Designing a nanobody against oxaloacetate decarboxylase alpha chain

The site on this target, the oxaloacetate decarboxylase alpha chain or possibly one domain of it, poses a mixed chemical problem. An acidic side chain, exposed backbone groups and nonpolar patches lie close together, and a binder must cover them while making up for the hydrogen bonds to water that they lose. All structures and binding changes here are computed, not measured: they reflect how a prediction model rates each design's interface.

Target sequence: MSNKVETLGPVIGAFLKYEATPLTRVAATAAKGTKAGTFVDAPLRDGKKLLALTDEDGGKVLVQPHNCVIDLSLVKAADVNAAASTGGNLEGLKKDGDPYGIVYQGTPQA

Starting nanobody: DVQLQASGGGSVQAGGSLRLSCVASQNLSIFGQLGWYRQVPGSQRERVALILGDFTLYAGSVEGRFTISRDNAKNSIYLQMNNLKPEDSAVYYCRATSERPYWGQGTQVTVSS

Here is the predicted structure of the unmutated complex.
Amino acid sequence: MSNKVETLGPVIGAFLKYEATPLTRVAATAAKGTKAGTFVDAPLRDGKKLLALTDEDGGKVLVQPHNCVIDLSLVKAADVNAAASTGGNLEGLKKDGDPYGIVYQGTPQA
Amino acid sequence: DVQLQASGGGSVQAGGSLRLSCVASQNLSIFGQLGWYRQVPGSQRERVALILGDFTLYAGSVEGRFTISRDNAKNSIYLQMNNLKPEDSAVYYCRATSERPYWGQGTQVTVSS
Repeated sequence: MSNKVETLGPVIGAFLKYEATPLTRVAATAAKGTKAGTFVDAPLRDGKKLLALTDEDGGKVLVQPHNCVIDLSLVKAADVNAAASTGGNLEGLKKDGDPYGIVYQGTPQA
Repeated sequence: DVQLQASGGGSVQAGGSLRLSCVASQNLSIFGQLGWYRQVPGSQRERVALILGDFTLYAGSVEGRFTISRDNAKNSIYLQMNNLKPEDSAVYYCRATSERPYWGQGTQVTVSS
């Protein structure tokens, strides 16, 4: 059992600005130490990535795969570019999310 | 089963207006997102306007000229297009998204200069 205390609570609201329903949130496998605001692989996404809404806990992070608005203002531009399945840029990431109703907003951090 | 039927396209001179309509076979409340897309031959479909709950979003090229709206009683989604430009010429598709996207058949908009 870890002896350190970590604050995990309100970081979801820093990234997830709207969702049609919380019932579609999914726990996705993530490496130990994965931070909220980084991208992870998620099942059934054809290799496309989703933004972790929480820090990793027990090998999992929370993601919203459907019908949501994600604010990228606290997300690193390098992570956005690496996550895009095509183009290596924000437009590629936006195209990845569009079929699932994921709308990316905000300017990633340099 | 979800079916969407788009209509209201046509030919108009630059500066004119058109109103597109899309009727869903189901209550609109089952969808998390409603929208209009357009496609010019040889290009990918591009997003024009969306409704997500209380949010409405527009492509920069149409902001201030187009308005998306809905009428839940009629299971209908609308796109009011004002001050039309030749570059707005495209096939327009409505989309409604739950766990997956459902598309209407397109309606052609042609804007002549």

Numbering runs sequentially along each chain, without an antibody scheme. At the start, the binder's Tyr37, Arg47 and Arg95 surround the target's Asp98, while its CDR2 loop lies against the target's Tyr18, Val69 and Val103. Each design is made from the working design, the best so far, and compared with it. Replacements always refer to the binder.

Design 1. Ser98 in CDR3 hydrogen-bonds through its backbone to the target's Asn67. What does S98N do? Result: Computed binding is essentially unchanged, and the working design stays. The new asparagine keeps the backbone bond, which probably depends little on the side chain. Added packing elsewhere, including the binder's Glu99 on the target's His66, brings no clear benefit.

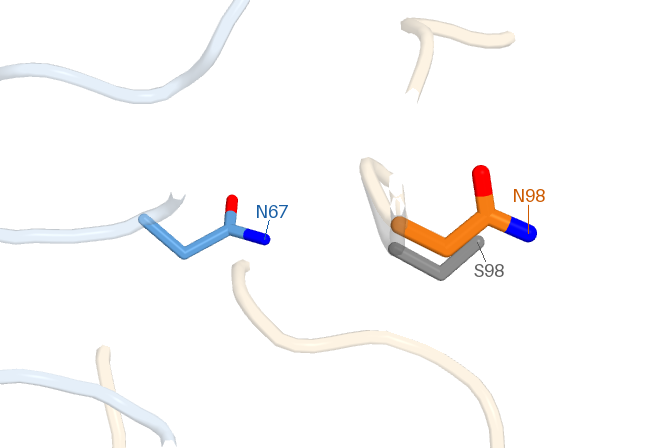
S98N beside the target's Asn67, with the old side chain in gray, the new one in orange and target residues in blue. In every panel, a dashed line is a polar contact in that particular model; only those that persist from model to model count as bonds in the text.

Design 2. Arg95 in CDR3 forms a salt bridge with the target's Asp98 and a hydrogen bond to its backbone. How does R95G fare? Result: Computed binding goes down, and the model cannot place the binder with confidence. Glycine has no side chain to supply either interaction, the likely cause.

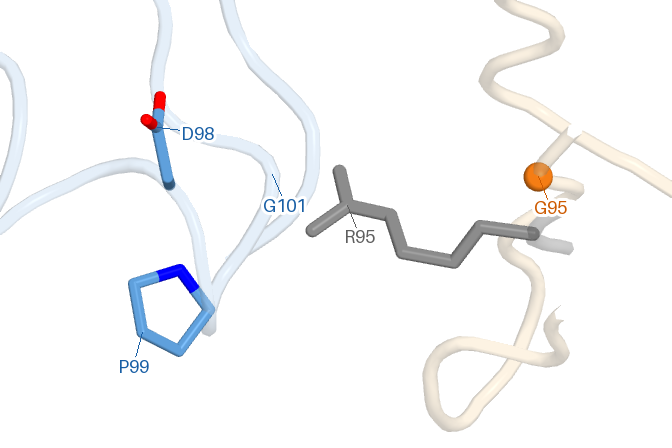
R95G with the target's Asp98, Pro99 and Gly101.

Design 3. Thr97 in CDR3 only grazes the target's Asn67, Pro99, Tyr100 and Gly101. What follows from T97Q? Result: Down goes computed binding, with no reliable pose to inspect. Glutamine may be too long for this spot, though no contacts confirm that.

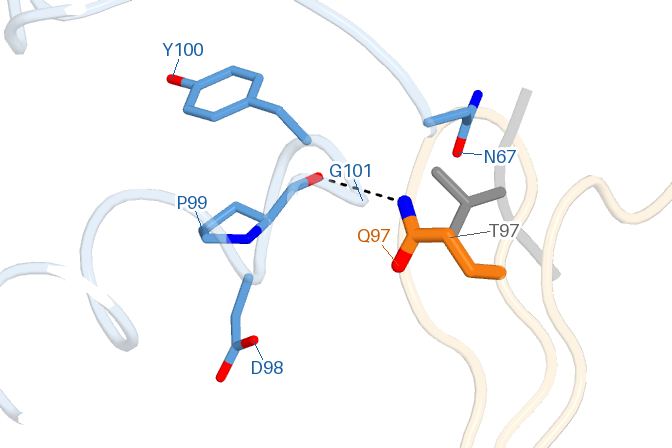
T97Q among the target's Asn67, Pro99, Tyr100 and Gly101.

Design 4. The binder's Arg95 pairs with the target's Asp98, and its Ser98 backbone bonds to the target's Asn67. What happens with R95Q + S98N? Result: Computed binding goes down and the pose becomes uncertain. Since S98N alone is neutral, suspicion falls on R95Q: glutamine can donate hydrogen bonds but has no charge for a salt bridge.

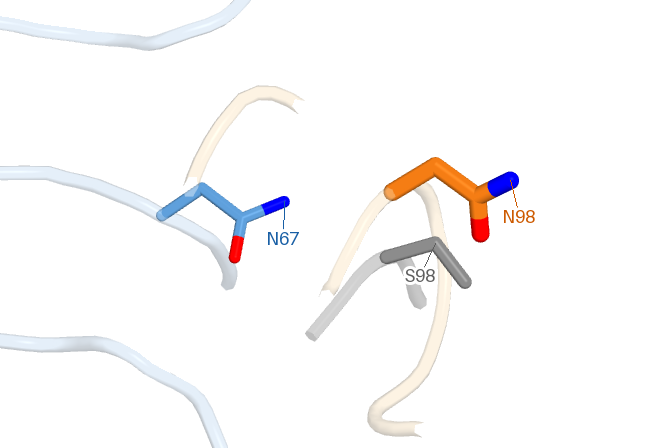
The S98N replacement of this pair, next to the target's Asn67.

Design 5. Phe55 in CDR2 rests on the target's Tyr18 and Val69. What is the effect of F55I? Result: Computed binding holds about level, so phenylalanine stays. Isoleucine still packs on Tyr18 but no longer on Val69, while the binder's Pro101 settles against the target's Pro99. An aromatic ring seems dispensable here if another hydrophobic group replaces it.

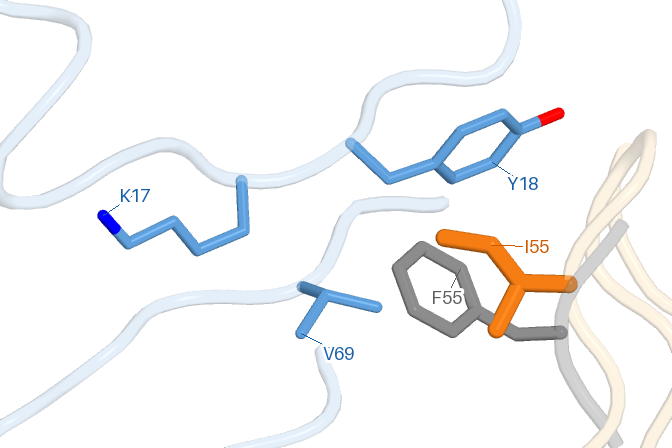
F55I with the target's Lys17, Tyr18 and Val69.

Design 6. Gly32 in CDR1 makes only faint contact with the target's Ala20 and Asn67. What comes of G32Y? Result: The replacement sends computed binding down and leaves no trustworthy pose. There may be no room for a ring, or the loop may need a backbone shape that glycine adopts most easily.

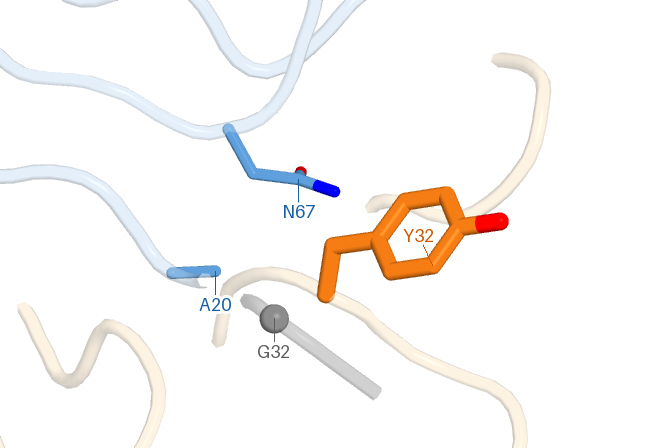
G32Y near the target's Ala20 and Asn67.

Design 7. Leu57 in CDR2 packs against the target's Val103, and the binder's Arg95 holds the target's Asp98. How does L57M + R95H compare? Result: Computed binding goes down, without a dependable model of the complex. Histidine is shorter than arginine and mostly uncharged, which could account for the loss, but methionine's share cannot be separated.

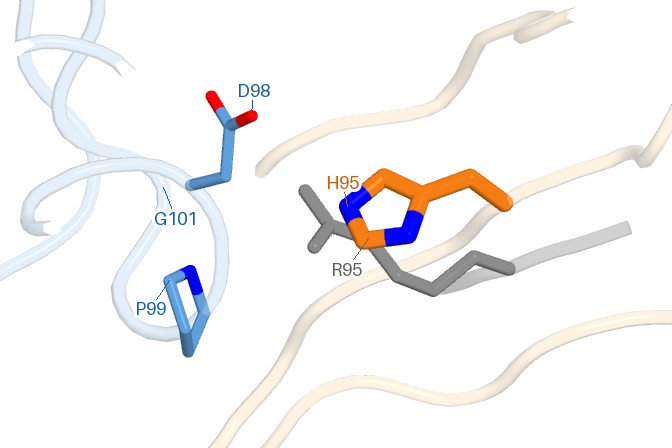
The R95H replacement with the target's Asp98, Pro99 and Gly101.

Design 8. The binder's Thr97 sits lightly against the target's Asn67 and the stretch from Pro99 to Gly101. What does T97S do? Result: Computed binding goes down, and the binder's placement is unclear. Serine keeps the hydroxyl and drops only a methyl group, so excess size cannot explain both this loss and glutamine's. The position may need a close match in shape.

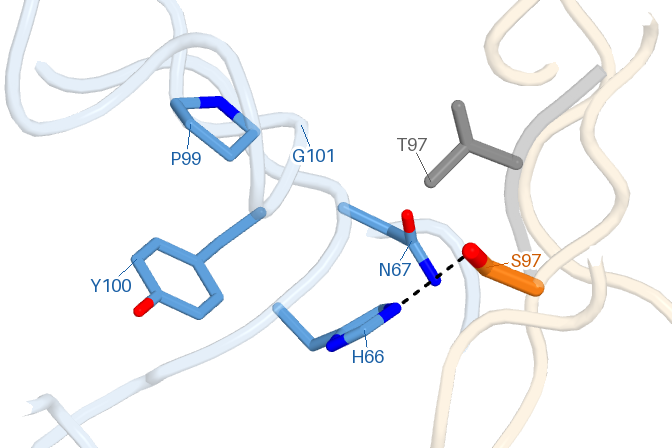
T97S with the target's His66, Asn67, Pro99, Tyr100 and Gly101.

Design 9. Glu99 in CDR3 just brushes the target's His66. What happens with E99L? Result: Computed binding goes up, and this becomes the working design. Leucine packs on His66. A histidine ring offers a flat face as well as polar edges, and a nonpolar side chain can probably cover that face without the cost of stripping water from a carboxylate.

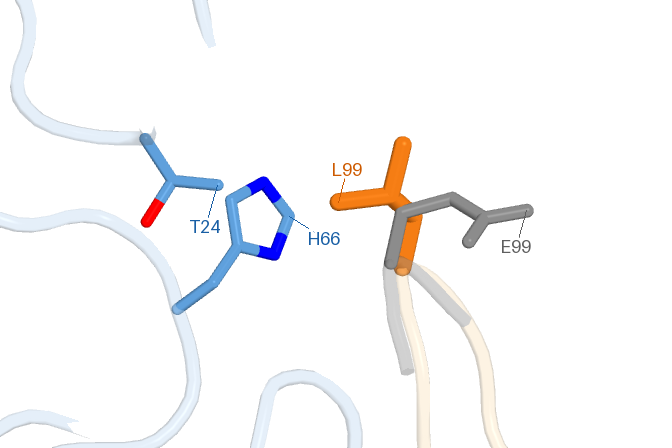
E99L beside the target's His66 and Thr24.

Design 10. The binder's Gly32 lies at the fringe of the target's Ala20 and Asn67. How does G32S fare? Result: Computed binding goes down sharply, and no convincing pose emerges. With both a small and a large side chain faring poorly, the likely requirement is glycine itself, for its backbone freedom or its minimal size.

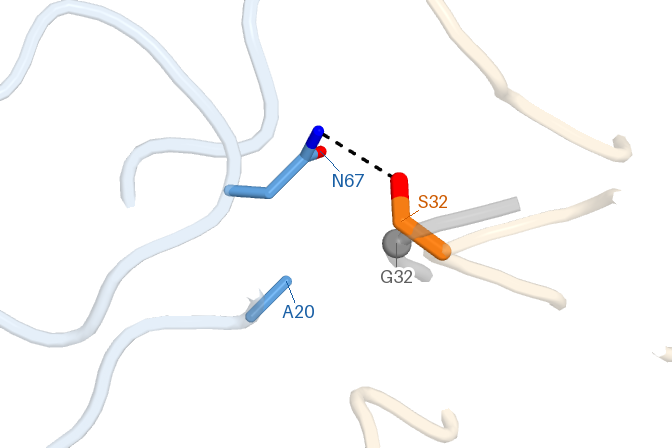
G32S near the target's Ala20 and Asn67.

Design 11. The binder's Leu99 packs on the target's His66. What follows from L99Y? Result: With tyrosine, computed binding goes down, so leucine stays. The new ring hardly reaches His66. Aromatic rings can stack on histidine, but the geometry here apparently suits a compact aliphatic group better.

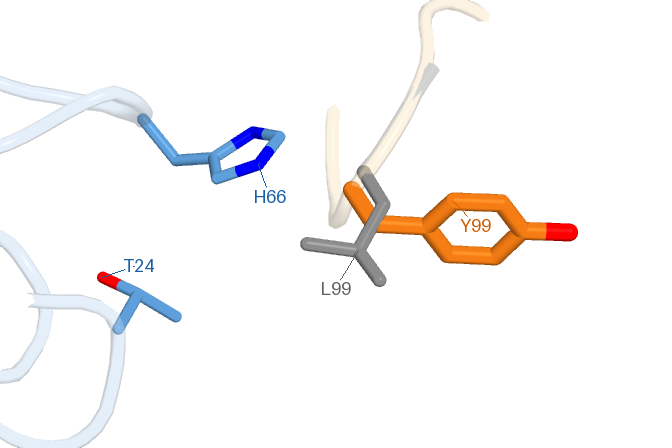
L99Y beside the target's His66 and Thr24.

Design 12. Gln33 in CDR1 packs on the target's Gly101 and hydrogen-bonds to its backbone, while Gly53 in CDR2 starts out with a backbone bond to the target's Tyr18. What is the effect of Q33E + G53T? Result: Computed binding goes far down, and the pose is unresolved. Glutamate would put negative charge near the target's Asp98, and branched threonine might strain CDR2. Either replacement, or both, could be responsible.

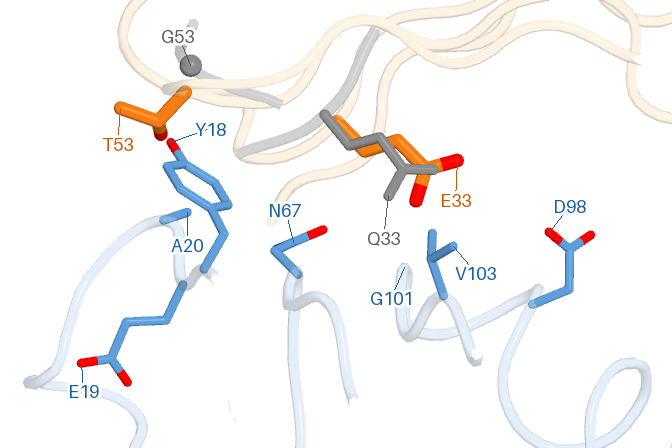
Q33E + G53T laid onto the earlier design's pose, with target residues including Tyr18, Asp98 and Gly101.

Design 13. The binder's Arg95 engages both the side chain and the backbone of the target's Asp98. What comes of R95T? Result: Computed binding goes down steeply, and the model finds no secure placement. Threonine is short and neutral, so it presumably cannot stand in for either interaction.

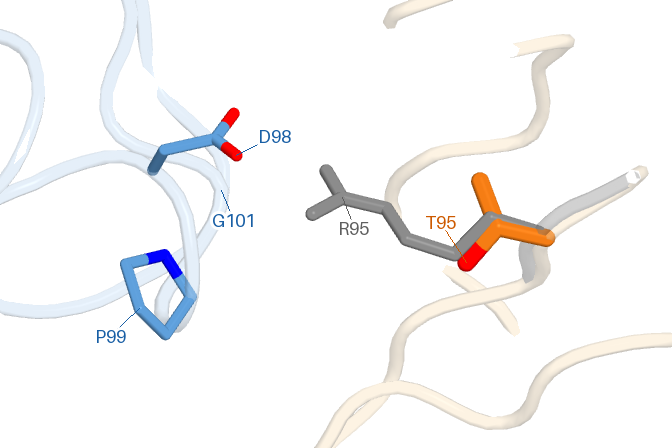
R95T laid onto the earlier design's pose, with the target's Asp98, Pro99 and Gly101.

Design 14. The binder's Leu57 now only skims the target's Val103 and Gln105, and its Thr97 remains loosely against the target's Asn67 and Pro99 to Gly101. How does L57E + T97N compare? Result: Up goes computed binding, and both replacements enter the working design. Asn97 hydrogen-bonds to the target's Asn67, while Glu57 scarcely meets Val103. The binder's Leu50 and Phe55 gain packing on Val103, and Phe55 also on Gln105. An amide with less reach than glutamine's may fit position 97 well, but neither replacement is tested alone.

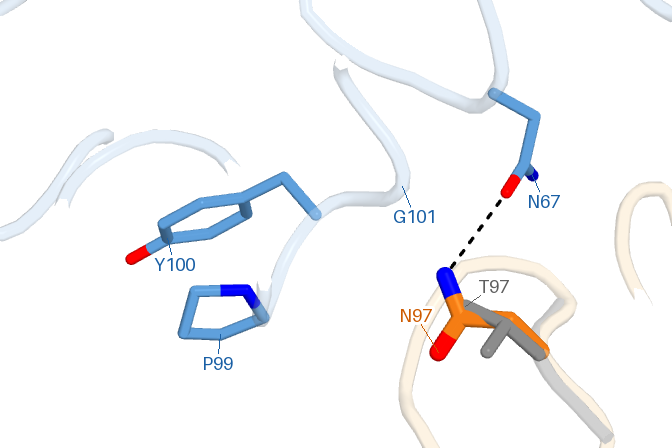
The T97N replacement among the target's Asn67, Pro99, Tyr100 and Gly101.

Design 15. The binder's Arg95 still makes its salt bridge and backbone bond with the target's Asp98, and its Ser98 bonds to the target's Asn67. What does R95K + S98I do? Result: Computed binding goes down. Isoleucine keeps the backbone bond to Asn67, and lysine keeps the bond to Asp98's backbone but loses the salt bridge. Arginine's broad guanidinium group can apparently span both partners where lysine's single amine cannot, although isoleucine may share the blame.

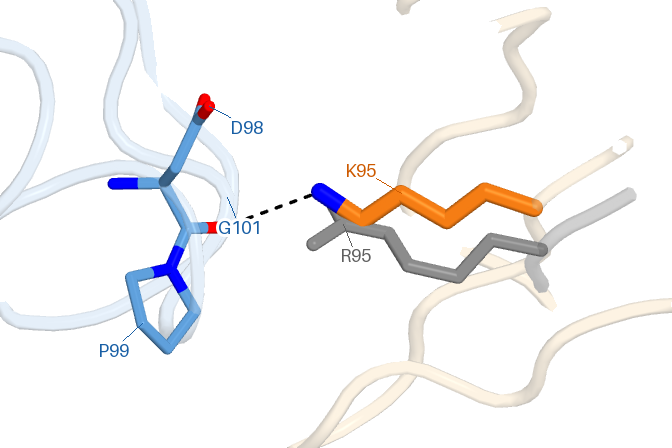
The R95K replacement with the target's Asp98, Pro99 and Gly101.

Design 16. In the working design, the binder's Gly53 has only slight contact with the target's Tyr18, and its Leu99 packs on the target's His66. What happens with G53H + L99I? Result: Computed binding goes up, and the pair is carried forward. His53 hydrogen-bonds to the backbone of the target's Glu19 and Ala20 and packs on Ala20, while Ile99 maintains the His66 contact. The binder's Leu52 shifts from the target's Tyr18 to Glu19, and its Phe55 trades Val103 for Tyr18. Histidine's new bonds are a plausible source of the gain, though the two replacements are not separated.

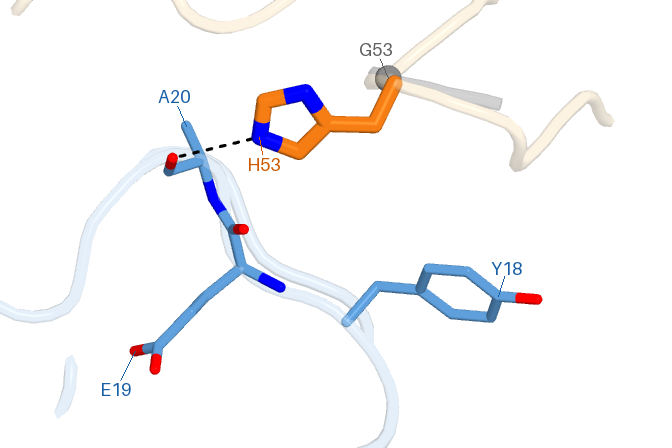
The G53H replacement with the target's Tyr18, Glu19 and Ala20.

Design 17. The binder's Gln33 lies on the target's Gly101 and hydrogen-bonds to its backbone. How does Q33M fare? Result: Computed binding goes up, making this the working design. Met33 gives up that bond but packs on both Gly101 and Val103, and its own backbone bonds to the target's Asn67. The binder's Leu52 moves off the target's Asn67 and Cys68 onto Tyr18 and Ala20, and its Phe55 returns to Val103 as Leu50 leaves. A flexible nonpolar chain probably suits this patch better than an amide does.

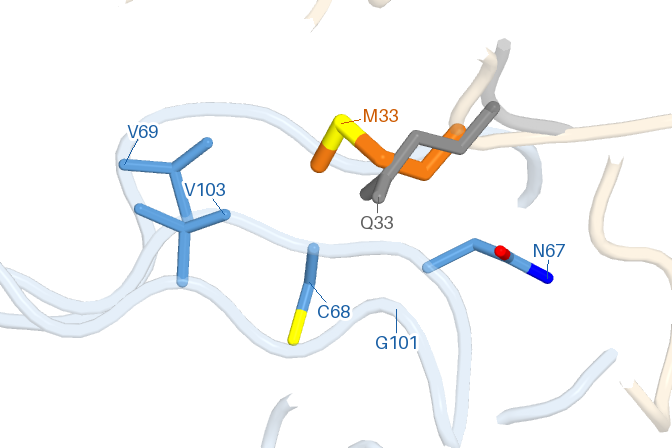
Q33M with the target's Asn67, Val69, Gly101 and Val103.

The best design overall is design 17, carrying Q33M + G53H + L57E + T97N + E99I relative to the start. Its computed binding is far higher, and its interface is predicted with confidence.

Final nanobody: DVQLQASGGGSVQAGGSLRLSCVASQNLSIFGMLGWYRQVPGSQRERVALILHDFTEYAGSVEGRFTISRDNAKNSIYLQMNNLKPEDSAVYYCRANSIRPYWGQGTQVTVSS

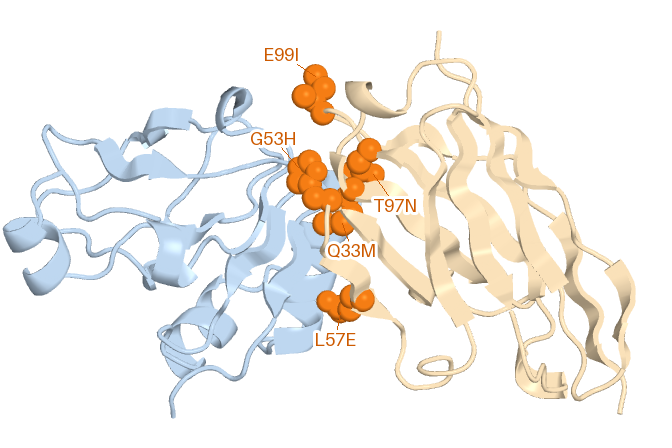
The whole final complex, with the target in pale blue, the binder in pale orange and side chains that differ from the start as orange spheres.

What does this target want from a binder? The predictions favor arginine at binder position 95, joined by Tyr37 and Arg47 around the target's Asp98, although those two framework residues are never varied. They favor nonpolar side chains in three places: methionine at 33 over the target's Gly101 and Val103, leucine or isoleucine at 99 on its His66, and Leu52 with phenylalanine or isoleucine at 55 around its Tyr18.

Polar groups appear useful where they meet the target's backbone. In the final model, the binder's His53 bonds to the backbone of the target's Glu19, and its Asn97 now bonds to that of Pro99, though each arrives with a second replacement. Binder position 98 works through its own backbone and accepts serine or asparagine, while 57 tolerates glutamate.

The predictions argue against replacing the binder's Arg95 or Gly32, against glutamine or serine at 97, against glutamate or tyrosine at 99, and against combining glutamate at 33 with threonine at 53.